Antibody substitutions at the surface of neelaredoxin

The binder, an antibody Fv, covers a surface of archaeal neelaredoxin made of several loops, neighboring strands and a short helical stretch. Lysines and acidic residues are scattered across it, with a pair of leucines among them. Nothing here is measured in an experiment: the structures and the outcomes are all computed.

Target sequence: MVEFSLKGVNEAEKPEDMTDLEKKHTPVMHIPDNIKAGEPFSVKVNTGELLKHPNELTHYITWIALYDNQYTFLGMTTLTPVASSPKVRFTITLDEPTTLRAFSFCNLHGLWQGKKEVRF

Starting Fv: VH: QVQLVQSGAEVKKPGASVKVSCKASGYTFTSGDMHWVRQAPGQGLEWMGEINPGNGETNYNEKFNTRVTMTRDTSTSTVYMELSSLRSEDTAVYYCVLDVLGEDEGYQIYWGQGTTVTVSS VL: DIQLTQSPSFLSASVGDRVTITCSASTSVLNLEWYQQKPGKAPKLLIYTVNSLQSGVPSRFSGSGSGTEFTLTISSLQPEDFATYYCHQKFFDLSTFGQGTKLEIK

Numbering runs sequentially along each chain and follows no antibody convention. Binder residues are marked heavy-chain or light-chain, and each mutant is built on the running best and compared with it.

1. Heavy-chain V100T and Y107R, both in CDR-H3, together give a better predicted binder. Threonine grazes target K52, where valine had no steady contact, and arginine rests against target L51 as tyrosine did, presumably through its aliphatic stem. Light-chain T49 trades a hydrogen bond to target K23 for one to the backbone of target L50. Neither substitution can be credited alone, and both are carried forward.

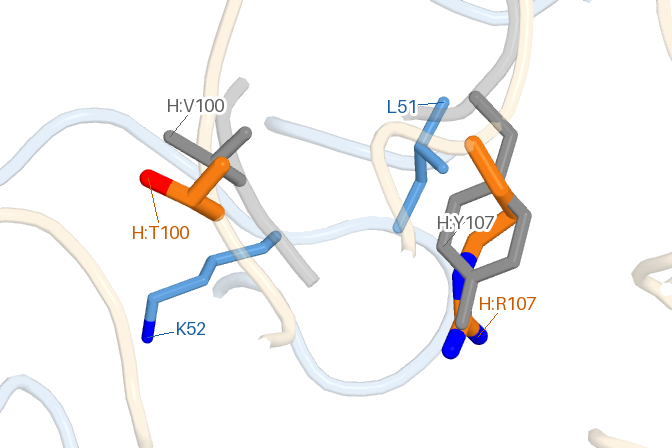
Heavy-chain Y107R and V100T near target L51 and K52, with old side chains in gray, new ones in orange and target residues in blue. Only one of the repeated predictions is pictured each time, with dashes for its possible hydrogen bonds; the text follows the consensus of the predictions, so the two can differ.

2. Heavy-chain S31P in CDR-H1, combined with light-chain Y48F in the framework, is computed to be unfavorable. Tyrosine hydrogen-bonds to target D20 and lies against D20 and L51, whereas phenylalanine, lacking the hydroxyl, only brushes target K23 and L51. Proline exchanges serine's faint contact with target K52 for an equally faint one with target N55. The missing hydroxyl is a plausible cause, though the proline may contribute.

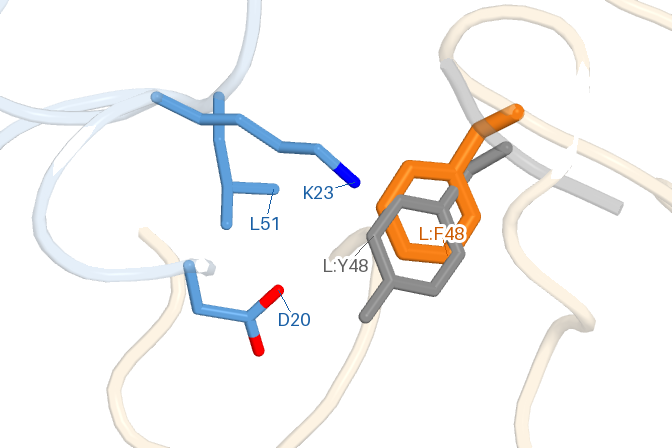
Light-chain Y48F with target D20, K23 and L51.

3. Light-chain F92L, in CDR-L3, is far inferior by the score. The phenylalanine lies against target H30, K44, V45, N46 and K87, while its backbone hydrogen-bonds to target E49. With leucine the complex cannot be placed reliably, so no new contacts can be described. Hydrophobicity alone appears insufficient here.

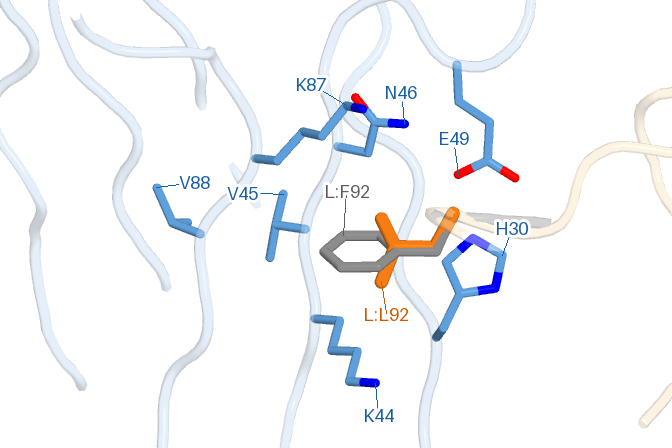
Light-chain F92L with target H30, K44, V45, N46, E49, K87 and V88.

4. With light-chain Y48H, the modelled interaction gets weaker. Histidine gives up tyrosine's contacts with target D20 and L51 and keeps only a glancing touch on target K23. The backbone bond from heavy-chain G106 to target D20 also disappears. Although aromatic and polar, histidine is probably too short to stand in for tyrosine.

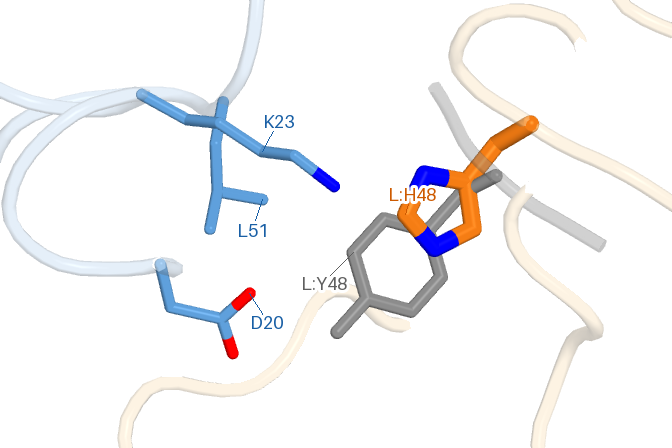
Light-chain Y48H with target D20, K23 and L51.

5. Light-chain F92A is predicted to be very harmful. Of the ring's partners, alanine retains only target H30. Farther away, heavy-chain E50 loses its salt bridge to target K87, and heavy-chain N55 lets go of target A83. This suggests that the ring helps seat the whole Fv.

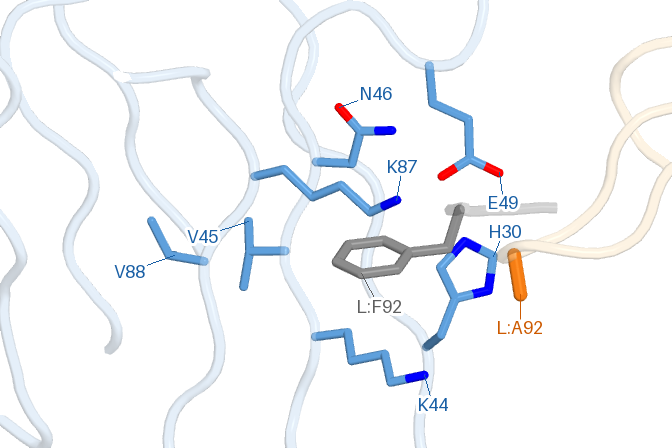
Light-chain F92A with target H30, K44, V45, N46, E49, K87 and V88.

6. Light-chain Y48T makes a poorer predicted binder. Threonine has a hydroxyl but apparently lacks the reach for target D20 or L51, and it makes no lasting contact. A new salt bridge between heavy-chain E105 and target K24 does not make up the loss.

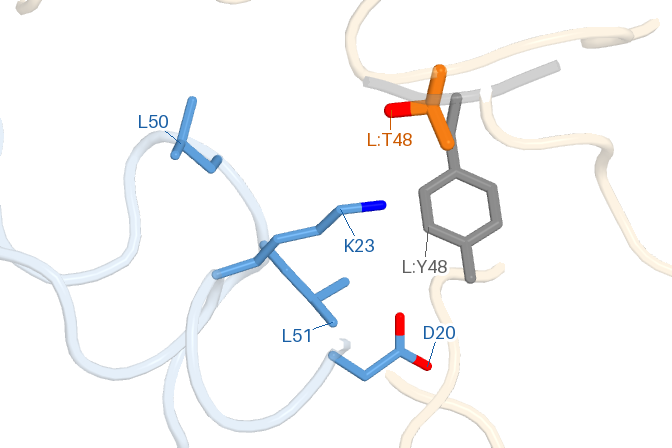
Light-chain Y48T with target D20, K23, L50 and L51.

7. Pairing light-chain Y48K with light-chain K90R, in CDR-L3, is computed to be strongly unfavorable. No dependable binding arrangement emerges. The first substitution removes the tyrosine that serves target D20 and L51, and the second keeps a positive charge at a position that lay near target K87. Their effects cannot be separated.

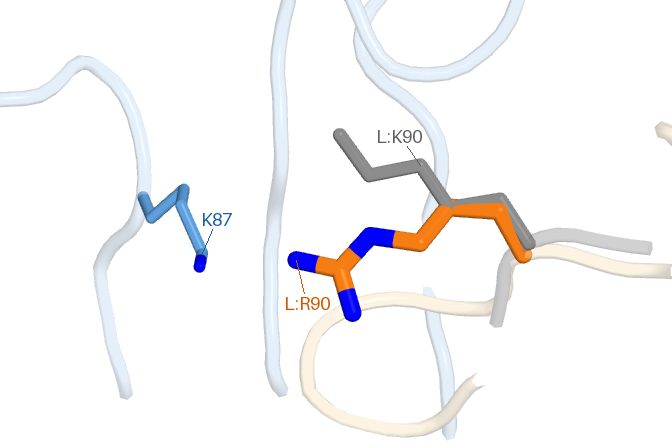
Light-chain K90R with target K87.

8. The mutant with heavy-chain G32P in CDR-H1 and light-chain N31R in CDR-L1 is inferior by the score. Arginine preserves asparagine's hydrogen bond to the target E49 backbone and its contact with target L50, while proline loses glycine's slight touch on target K52. The links from heavy-chain E50 to target K87 and from heavy-chain G106 to target D20 also go. A stiffened loop or a bulkier side chain could be responsible.

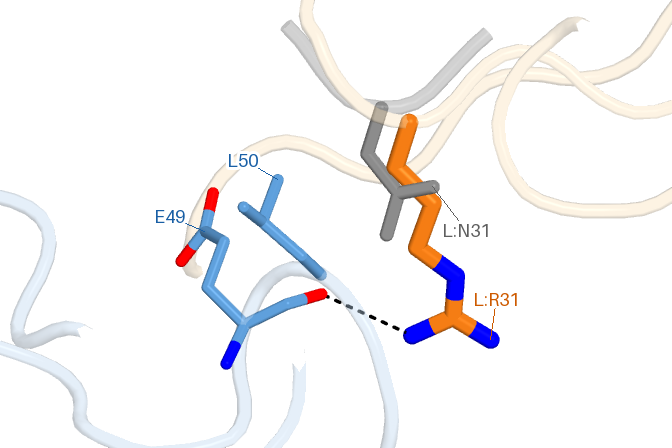
Light-chain N31R with target E49 and L50.

9. For light-chain Y48R, the modelled interaction becomes much weaker. Arginine could in principle pair with target D20, yet the complex settles into no trustworthy pose. Together with the other replacements here, this suggests that the site needs tyrosine's combination of ring, length and hydroxyl.

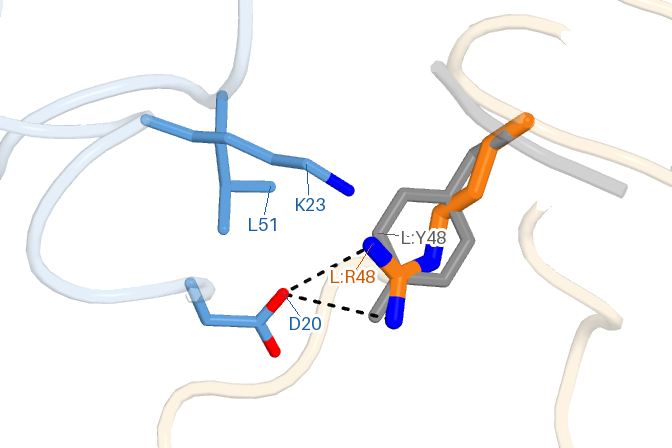
Light-chain Y48R with target D20, K23 and L51.

10. Light-chain S52Y, in CDR-L2, yields a much poorer predicted binder. Serine hydrogen-bonds to target K23. Tyrosine instead leans on target K23 and D17 and hydrogen-bonds to D17 and the M18 backbone, but light-chain F92 loses its backbone bond to target E49. The larger side chain may gain local contacts at the cost of shifting the Fv.

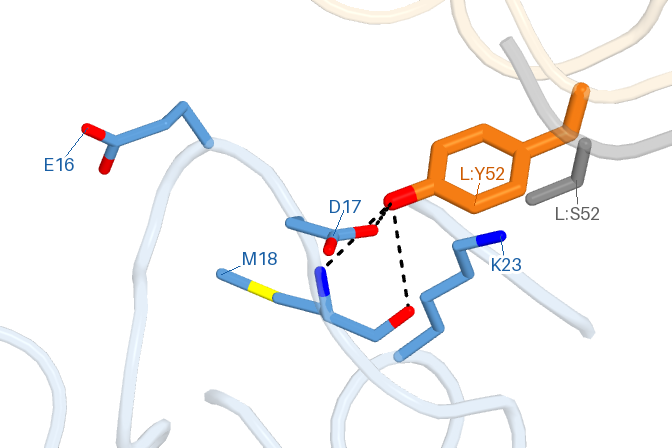
Light-chain S52Y with target E16, D17, M18 and K23.

11. Light-chain F91T, in CDR-L3, is predicted to be helpful. Threonine contacts target H30 just as phenylalanine did. Beside it, light-chain F92 now reaches target V88 and light-chain D93 forms a salt bridge with target K44, although heavy-chain N55 loses a hydrogen bond to target S85. The smaller residue may let the loop settle more closely. This mutant becomes the running best.

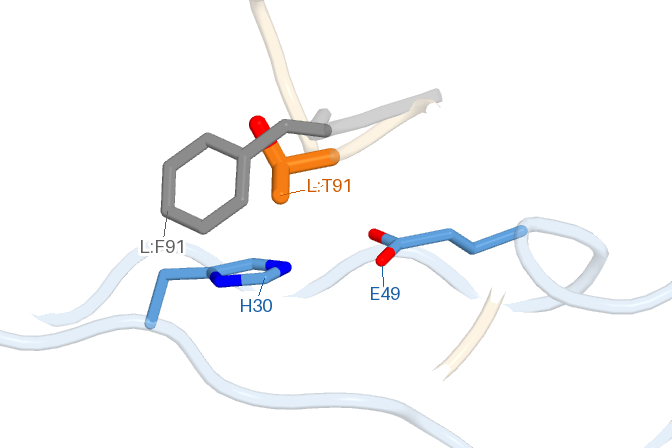
Light-chain F91T with target H30 and E49.

12. Heavy-chain D33E in CDR-H1, with heavy-chain L101M in CDR-H3, leaves predicted binding about level. The longer glutamate keeps the salt bridge to target K52 and adds one to K87, and methionine extends leucine's contact with target P54 to K52 and H53. These gains may be offset by heavy-chain E103 approaching the like-charged target E56, and by loss of the backbone bond from light-chain F92 to target E49. Neither substitution is kept.

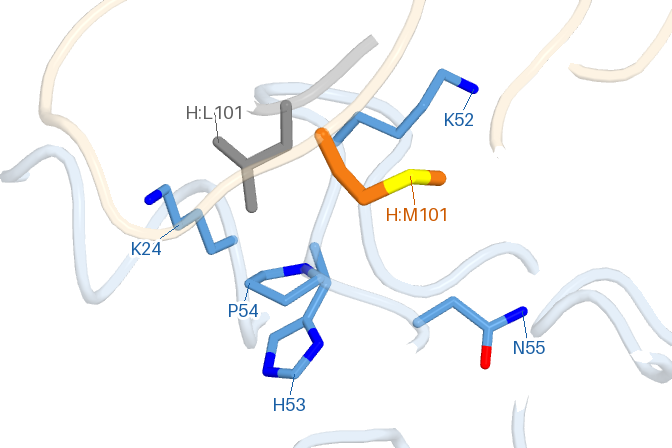
Heavy-chain L101M with target K24, K52, H53, P54 and N55.

13. Heavy-chain P53L, in CDR-H2, is superior by the score. Neither proline nor leucine makes steady contact with the target, and light-chain F92 slips off target V88, so the contacts do not explain the gain. An indirect effect on loop shape is possible. The substitution joins the running best.

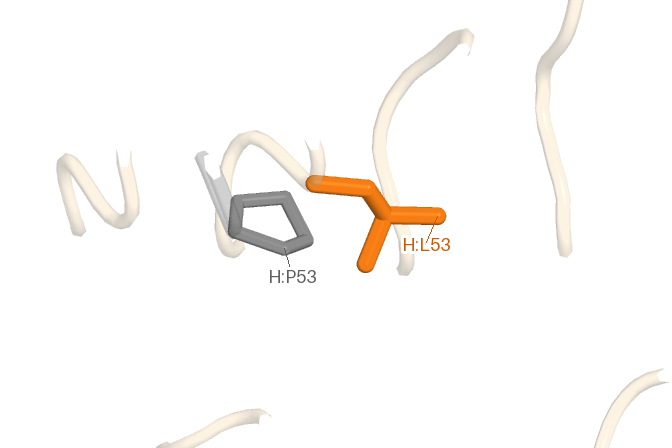
Heavy-chain P53L, with no target residue close enough to be drawn.

14. Light-chain F92P is computed to be highly unfavorable. Proline touches target H30, N46 and E49, but abandons K44, V45, K87 and R89, along with the backbone hydrogen bonds to E49 and K87. It lacks both the broad ring and a backbone NH. As with leucine and alanine, losing the ring is the likely common cause.

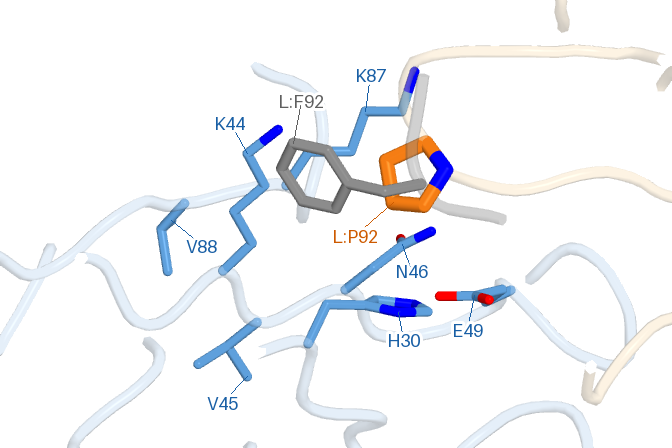
Light-chain F92P with target H30, K44, V45, N46, E49, K87 and V88.

The best design overall is mutant 13, which carries heavy-chain P53L, V100T and Y107R and light-chain F91T. It is a far better predicted binder than the starting Fv, though confidence in its modelled interface is only moderate.

Final Fv: VH: QVQLVQSGAEVKKPGASVKVSCKASGYTFTSGDMHWVRQAPGQGLEWMGEINLGNGETNYNEKFNTRVTMTRDTSTSTVYMELSSLRSEDTAVYYCVLDTLGEDEGRQIYWGQGTTVTVSS VL: DIQLTQSPSFLSASVGDRVTITCSASTSVLNLEWYQQKPGKAPKLLIYTVNSLQSGVPSRFSGSGSGTEFTLTISSLQPEDFATYYCHQKTFDLSTFGQGTKLEIK

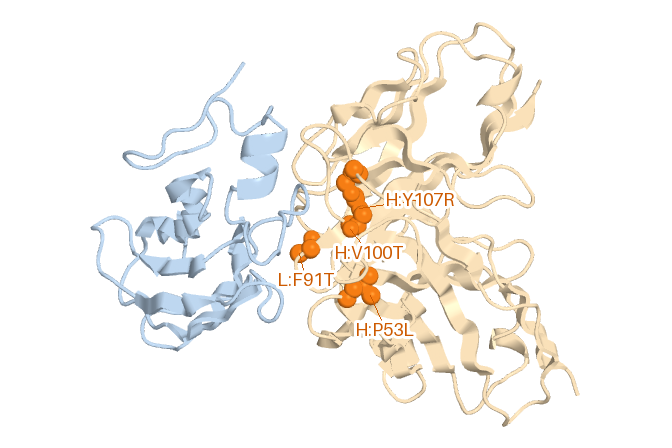
The whole final complex, with the target in pale blue, the binder in pale orange and side chains that differ from the start as orange spheres.

The predictions favor a binder built around two aromatic anchors: light-chain F92 against the target patch of H30, K44, V45, N46, K87 and R89, and light-chain Y48 spanning target D20 and L51. Near them, they favor small hydroxyl side chains, with light-chain T91 beside target H30 and light-chain S52 at target K23. On the heavy chain, they favor L53 and the T100 and R107 pair, for less certain reasons, and either acid at position 33 can pair with target K52. Heavy-chain N52 and N55 supply hydrogen bonds around target A83 and S85, though neither is tested by substitution.

The predictions argue against replacing either anchor, placing a bulky ring at light-chain position 52, or using either combination that puts proline in CDR-H1. Extra local contacts are no sure gain, since both mutants that loosen the backbone bond between light-chain F92 and target E49 while adding contacts elsewhere in S52Y or D33E with L101M fail to improve predicted binding.